Designing a minibinder against a CHAT domain-containing protein

An isoleucine sits on a helix of the target, offering a greasy side chain between a polar threonine and a charged aspartate. The target is a CHAT domain-containing protein from Actinomycetes, possibly a single domain of it, and the site spans this helix and nearby loops rich in acidic residues.

Target sequence: MSARLYQGQLDSKRKQRVDAEKKTGEFRIKESTKRADAAKARLSASRSKNQSTIQSKLREADRRESEAETAGKEANRWQAKASGYAKEELNLEIKLARAKQMEADAVERKRKREQLARERREIAERTELQSRISHSELTIDRALRQLPAPKSEKLRVLILGASSSGDLRVGREQKRIRAAVESALHRDQIDLDVRPAATTDDLLDGITKFRPHIVHFSGHSNDELIVFERELDEPHEGAIISAHAFARALSATDDPPLLILLNSCNSATQIGDLVEQVAPFAIGMANVISDGDAINYAAQFYAAVANGQSINSAHMAGQARLELDGLDSADLPTLAFAPDVDPGLTVLVSPPA

Starting binder sequence: DVPLIDVTIRLVSERRYVLEIIIGLNRNRPLSSRGDRVTFIYRPKQSRLGRFRLLSERAAGARVSRRRFRRAEAAAEATRRRVLRRLRARRRR

Computed backbone of the complex, before any changes:
Amino acid sequence: MSARLYQGQLDSKRKQRVDAEKKTGEFRIKESTKRADAAKARLSASRSKNQSTIQSKLREADRRESEAETAGKEANRWQAKASGYAKEELNLEIKLARAKQMEADAVERKRKREQLARERREIAERTELQSRISHSELTIDRALRQLPAPKSEKLRVLILGASSSGDLRVGREQKRIRAAVESALHRDQIDLDVRPAATTDDLLDGITKFRPHIVHFSGHSNDELIVFERELDEPHEGAIISAHAFARALSATDDPPLLILLNSCNSATQIGDLVEQVAPFAIGMANVISDGDAINYAAQFYAAVANGQSINSAHMAGQARLELDGLDSADLPTLAFAPDVDPGLTVLVSPPA
Amino acid sequence: DVPLIDVTIRLVSERRYVLEIIIGLNRNRPLSSRGDRVTFIYRPKQSRLGRFRLLSERAAGARVSRRRFRRAEAAAEATRRRVLRRLRARRRR
């Protein structure tokens, strides 16, 4: 039964008690009044000398006393009713208090059930999201594993040396690079295609047939031009090509290189375009660099690569070689890379399994 | 929300790939139903400058709302970037 129904019953019983108490008081007053009236009649009888009047007043007194007795009995009856209503009122107060507690407990149980249901839904949603993320990663992993295992193949380096005027020691550079690789931990994992007196035909032949991972150019350049040799036996002006034509030639293959190294003056202005158009990594020289400094950088770079170092560490090793030798050129070699690669995590030579 | 995906990678050369990426449109349905998926094919494309890049070629889409398609396209592009990062991180032997 609801607390509202008990509250209504309680309110009704309180009114019955109050009304009964009021009736009790009314009849007590009537009793008192009639007893006073009786006393007055008896006093009048005691003062009279007429026998008929004495008897009349005594009969009136008896009548008034009987009326007082009746009023007193009614007062007692109403007092008993009031006491009964008070007892029922107390019992209803207890029932109301119990009903209110039961209703509060039911509301709290409902709130707890709703909170638990929300928590379960949240956990289920979180678990489903985690399952989908895991499935996504496993699907990508499965797709990668279905590719053929990477071949245990050598790192292919195409080295193009061009000194059409005879002023650069490109043969010395090529010898130093070979020696650096031959002394390294993983020398058997590198294949060099070394082309002195390199022509533009050597560039295209090397790119298409050898398919190098690294293309290394040594020669004269500026911010817009690169100088190759011609098929001439004497010093000559060379075959001058644009940086654009060079980038186009490097891209003319189904397997473009991973790294382009321009070991030539003022070539750092070209490496941003090479990274955008051709390869994920490029190295160039920010300014004029001496032949000896260019050779020292390259030798140390390839030694570090052949020792299994990352591209970033190999670049830093080349810079460190220049600085340890007391040379001001340590900041001339400049590395550029695409936004989706990390030169510190890219290792070109790994030991065989 | 993370849709169901499927990925296929196919080598076309030593260093070039074709990626087929399937994006689920309905979280409660498997990818096997054509009405519940969109397929994106990413193929290498030679530019005017002779370079090769892995560029998207939009596959024929399912009959889907413009909003659902754009959401699927964003998911496919995110998946493509994750695949490329892992392909470039693969070690040579």

The 93-residue binder lays its first strand and its helix against the target helix bearing that isoleucine, Ile140. Every structure and outcome described here comes from computation, and none from experiment. Each trial modifies the reference, meaning the best design so far, and is judged against it. Residues numbered above 93 always belong to the target.

Trial 1. Problem: Binder Ile5, in the first strand, rests against target Ser136, Thr139 and Ile140, while loop residue Arg48 has no lasting contact. What follows from Ile5→Ser with Arg48→Tyr? Solution: Predicted binding is far weaker, and the variant cannot be placed reliably. Serine may give up useful nonpolar packing, but this pair alone cannot assign blame to either substitution.

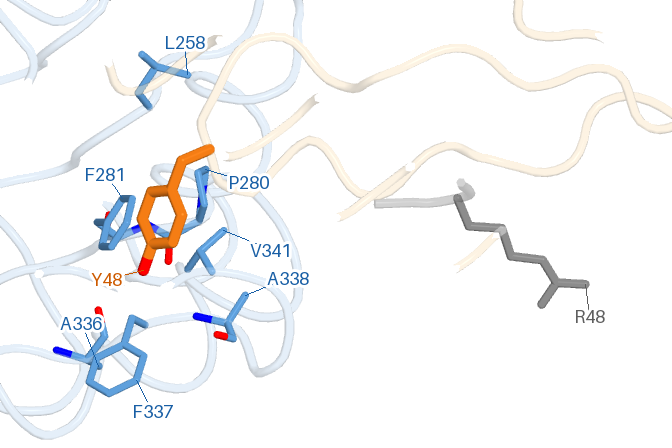
Arg48→Tyr overlaid on the earlier pose near target Leu258, Pro280 and Phe281, with the old side chain gray, the new one orange and target residues blue. Here and below, any dashes link polar atoms that lie close in one sampled model; the description keeps to bonds found in a majority of the models.

Trial 2. Problem: Arg48→Glu reverses the charge of that unengaged binder loop residue. Does it matter? Solution: The predicted loss is large, and no dependable pose emerges. The starting contacts do not explain this, though repulsion from the target's acidic loops is one possibility.

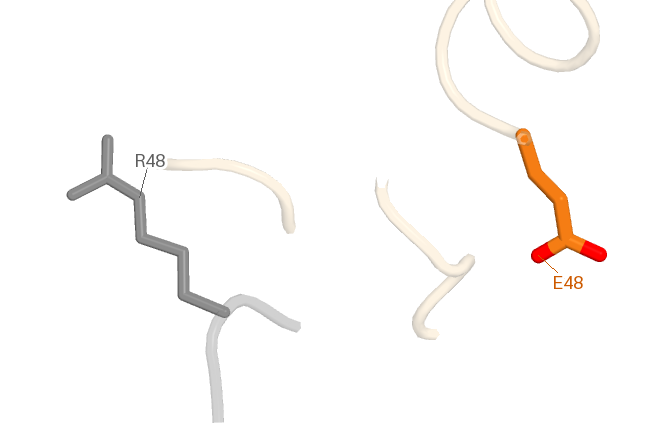
Arg48→Glu overlaid on the earlier pose, with no target residue near enough to draw.

Trial 3. Problem: Binder Arg15, in a loop, forms a salt bridge with target Asp255 and hydrogen bonds to the backbones of Arg211 and Asp255, close to the like-charged Arg156. Arg16, in the second strand, pairs with target Asp254. What do Arg15→Leu and Arg16→Glu do? Solution: The modelled interaction gets much weaker. The binder's position becomes uncertain, plausibly because two salt bridges disappear and a new carboxylate faces the aspartates.

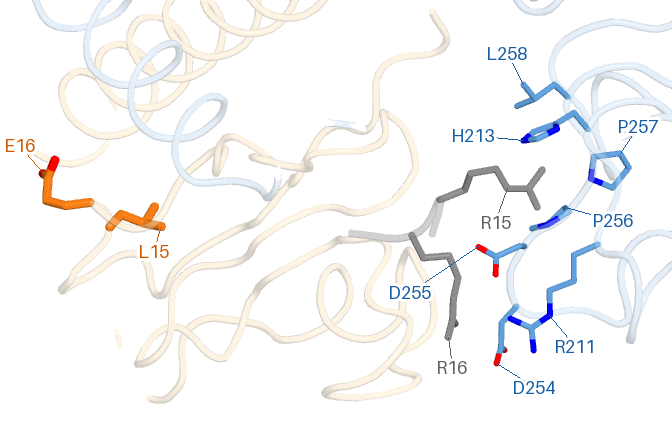
Arg15→Leu and Arg16→Glu overlaid on the earlier pose, beside target Arg211, Asp254 and Asp255.

Trial 4. Problem: Ala74 lies in the binder's helix and makes no consistent contact with the target. How does Ala74→Arg fare? Solution: Predicted binding is essentially unchanged, and the substitution is not kept. The arginine finds no partner either, so its charge presumably has little to act on.

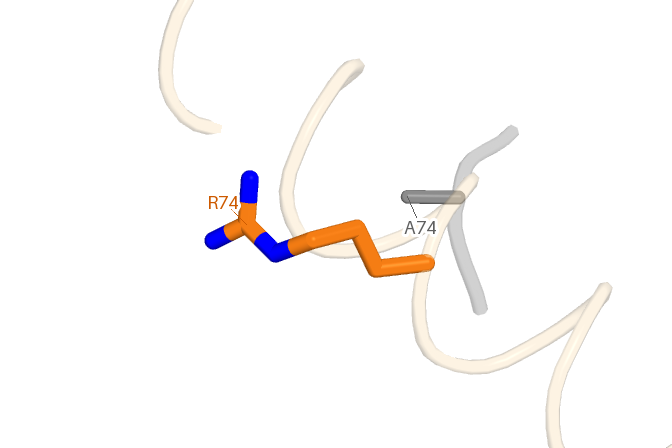
Ala74→Arg, with no target residue within drawing distance.

Trial 5. Problem: At the binder's tail, Arg92 hydrogen bonds to the backbone of target Glu153, and Arg93 only grazes Glu153 and Ala353. What comes of Arg92→Lys with Arg93→Lys? Solution: The modelled interaction stays about level, and the starting design remains the reference. Lys92 bonds to the backbone of target Leu345 and leans on Thr346, Lys93 has no steady partner, and binder Leu11 leaves target Pro148. The tail seems to exchange contacts of similar worth.

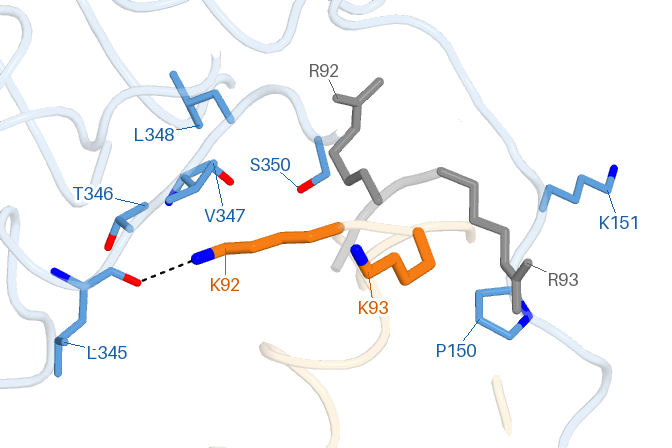
Arg92→Lys and Arg93→Lys, with target Pro150, Lys151, Leu345 and Thr346.

Trial 6. Problem: Binder loop residue Glu14 forms a salt bridge with target Arg156 and bonds through its backbone to Asp255, but its charge lies near those of Glu153 and Asp255. What is the effect of Glu14→Tyr? Solution: It is predicted to weaken binding, and leaves no trustworthy pose. Losing the salt bridge, or fitting in a bulky ring, may cost more than relieving the repulsion returns.

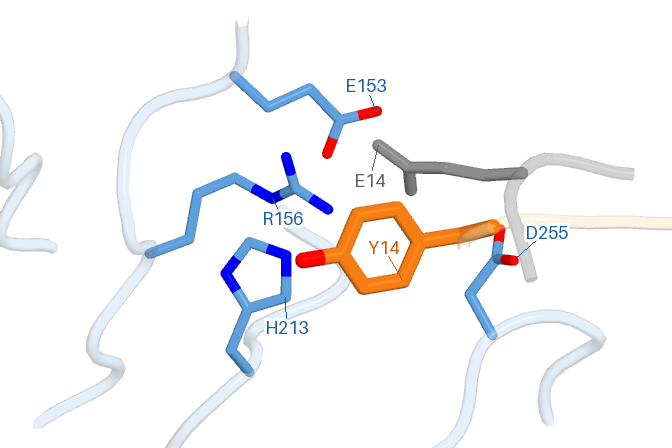
Glu14→Tyr among target Glu153, Arg156, His213 and Asp255.

Trial 7. Problem: Ile5→Ala trims the binder side chain lying across target Ser136, Thr139 and Ile140. How does the interface respond? Solution: A large predicted loss follows, with no well-defined arrangement of the two chains. A lone methyl group probably covers too little of the helix, and alanine also favors strands less than isoleucine does.

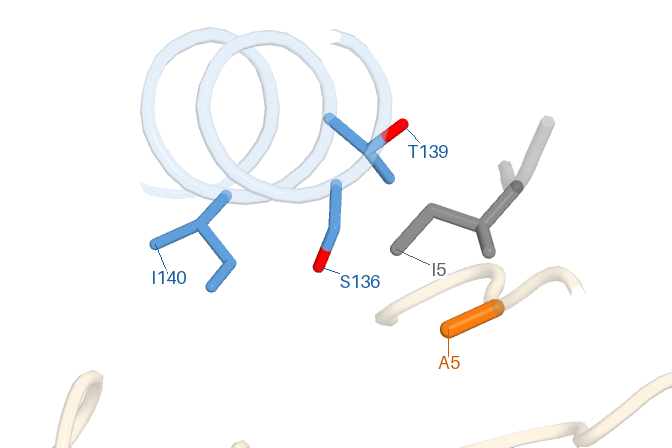
Ile5→Ala beside target Ser136, Thr139 and Ile140.

Trial 8. Problem: Ser47, in the binder's third strand, has no stable target contact. What does Ser47→Asp bring? Solution: Predicted binding is stronger, and this variant becomes the reference. Asp47 has no steady contact itself, but the pose shifts. Binder Arg15 gains a salt bridge to target Glu153, Tyr17 meets Leu147, and Arg48 now lies against the target near Arg156. Meanwhile binder Ile5 leaves Ile140, Ile9 leaves Leu144, and Ser13 loses its bond to Asp255. The benefit appears indirect, perhaps arising from how the neighboring loop is held.

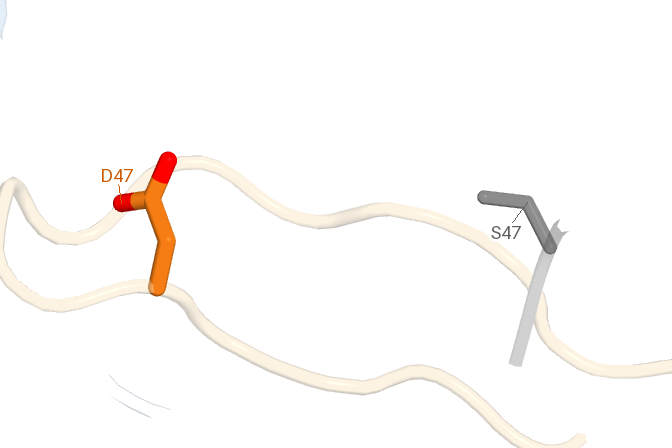
Ser47→Asp in an overlay of the two binders, with no target residue close enough to show.

Trial 9. Problem: Binder Arg48 now hydrogen bonds to the backbones of target Arg211, Pro212, Asp255 and Pro256, and presses against His213, Asp255 and Leu258, near the positive Arg156. What happens with Arg48→Tyr alone? Solution: Predicted binding is much weaker, without a credible pose. Tyrosine cannot reproduce arginine's spread of hydrogen bonds, and in this sequence it apparently finds nothing to compensate.

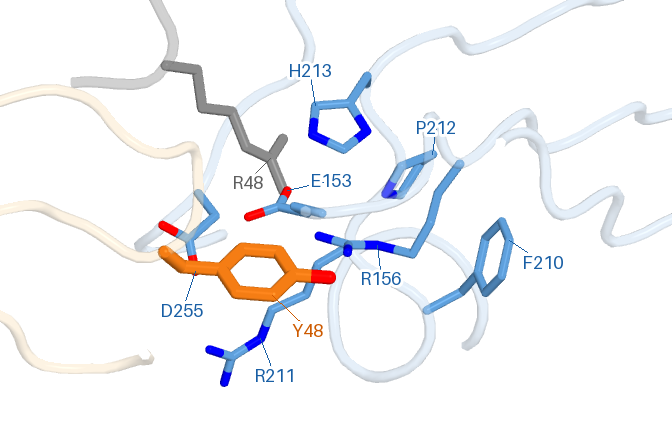
Arg48→Tyr overlaid on the earlier pose, near target Arg156, Arg211, Pro212, His213 and Asp255.

Trial 10. Problem: Val2, in the binder's opening loop, touches target Leu129 and Arg132 and bonds to the latter through its backbone. Arg48 holds the region around target His213 and Asp255. What if Val2→Thr accompanies Arg48→Tyr? Solution: The pair is predicted to weaken binding greatly, and the docking is unresolved. Threonine adds polarity at a largely nonpolar contact and seemingly does not offset the loss of arginine's bonds.

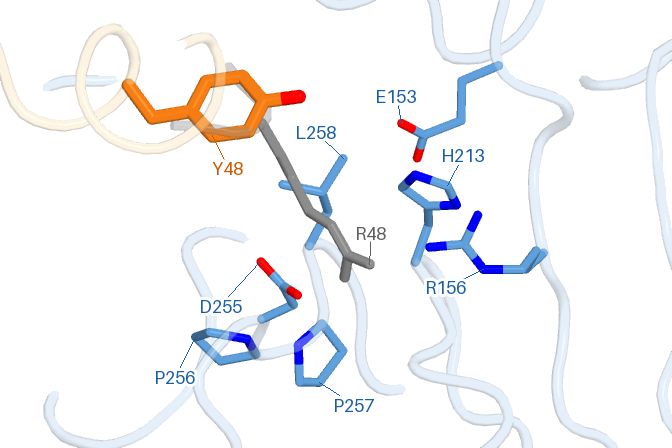
Arg48→Tyr overlaid on the earlier pose, with target His213, Asp255, Pro256 and Leu258.

Trial 11. Problem: Binder loop residue Asn28 has no regular target partner, whereas Arg48 has its network of bonds to the target backbone. Where do Asn28→Gly and Arg48→Tyr lead? Solution: The modelled interaction gets far weaker, and no new contacts can be trusted. Any flexibility that glycine adds here appears not to help the tyrosine settle.

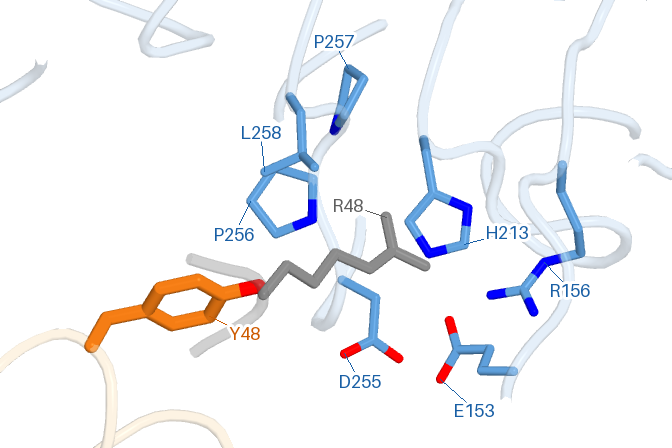
Arg48→Tyr overlaid on the earlier pose, alongside target Glu153, Arg156, His213 and Leu258.

Trial 12. Problem: In the reference, binder Ile5 touches target Ser136 and bonds through its backbone to His135. What does Ile5→Val, which removes one carbon, do? Solution: It produces a large predicted loss and an uncertain pose. Valine suits strands well, so isoleucine's extra reach is the likelier requirement, consistent with the alanine and serine variants.

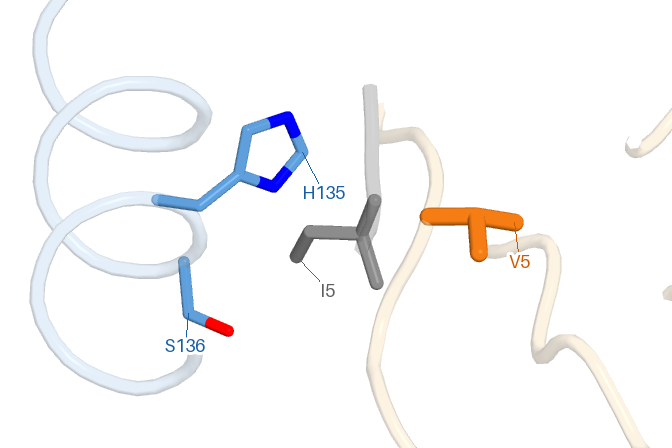
Ile5→Val next to target His135 and Ser136.

Trial 13. Problem: Pro44, in the binder's third strand, has no persistent target contact, while Arg48 lies against target His213, Asp255 and Leu258. What results from Pro44→Val with Arg48→Tyr? Solution: The predicted gain is large, and both substitutions join Asp47 in the reference. Tyr48 nestles among target Glu153, Leu155, His213, Leu258 and Leu348, and hydrogen bonds to the Leu348 backbone. Binder Leu4 gains Arg132, and Ile5 and Asp6 gain Thr139, although Val7, Tyr17 and Leu49 each lose a packing contact. Val44 has no steady target contact, yet it is the only difference from trial 9. Replacing proline restores a backbone NH and may let the strand present the ring to this leucine-rich patch. Valine without the tyrosine is untested.

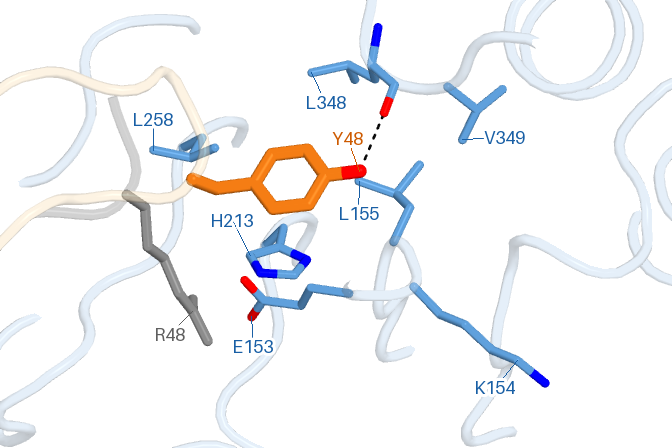
Arg48→Tyr with target Glu153, Leu155, His213, Leu258 and Leu348.

Trial 14. Problem: Binder Arg15 pairs with target Glu153 near Arg156, and Tyr48 occupies the leucine-rich patch. How do Arg15→His and Tyr48→Asn compare? Solution: Predicted binding is far weaker, so neither is kept. His15 makes a hydrogen bond to Glu153 in place of the salt bridge. Asn48 touches target His213 and Leu258 and bonds to the Pro256 backbone, but misses Leu155 and Leu348. The binder's first strand also loses contacts with Thr139, while some packing appears elsewhere. Less nonpolar burial and the lost charge pair could both contribute.

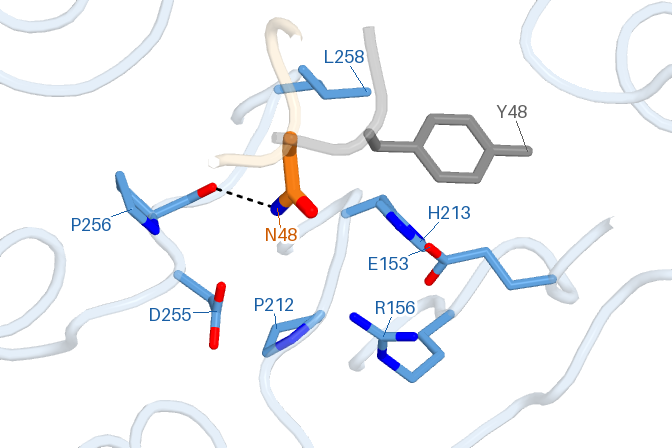
Tyr48→Asn near target Glu153, His213, Pro256 and Leu258.

The best design overall comes from trial 13. It carries Pro44→Val, Ser47→Asp and Arg48→Tyr, and its predicted binding is far stronger than that of the starting design.

Final binder sequence: DVPLIDVTIRLVSERRYVLEIIIGLNRNRPLSSRGDRVTFIYRVKQDYLGRFRLLSERAAGARVSRRRFRRAEAAAEATRRRVLRRLRARRRR

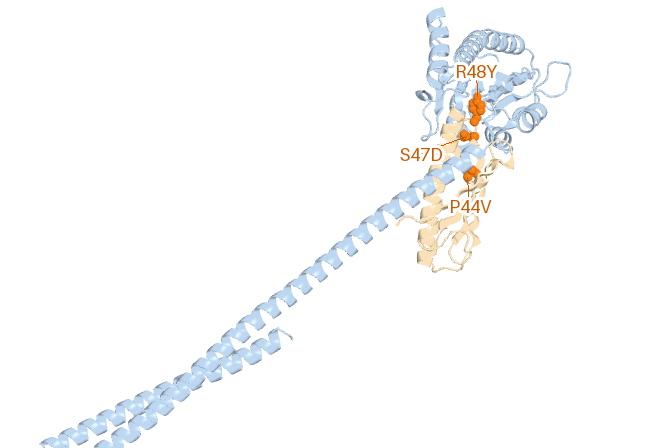
The whole final complex, with the target pale blue, the binder pale orange and the side chains that differ from the start as orange spheres.

What, then, does this target want? Along its helix, the predictions favor nonpolar binder side chains, especially isoleucine at position 5. Binder Ile9, Val83 and Leu87 cover target Ile140, Ala143 and Leu144 between them, though no trial varies these positions. At the acidic loops, the predictions favor retaining binder Arg15 and Arg16, each tested only alongside another substitution, and Glu14 over tyrosine. For the patch formed by target Leu155, His213, Leu258 and Leu348, they favor binder Tyr48, provided Val44 accompanies it in the Asp47 background. They disfavor smaller side chains at position 5, glutamate at 48, tyrosine at 48 while Pro44 remains, and the paired replacements tried at 15 and 16 or at 15 and 48.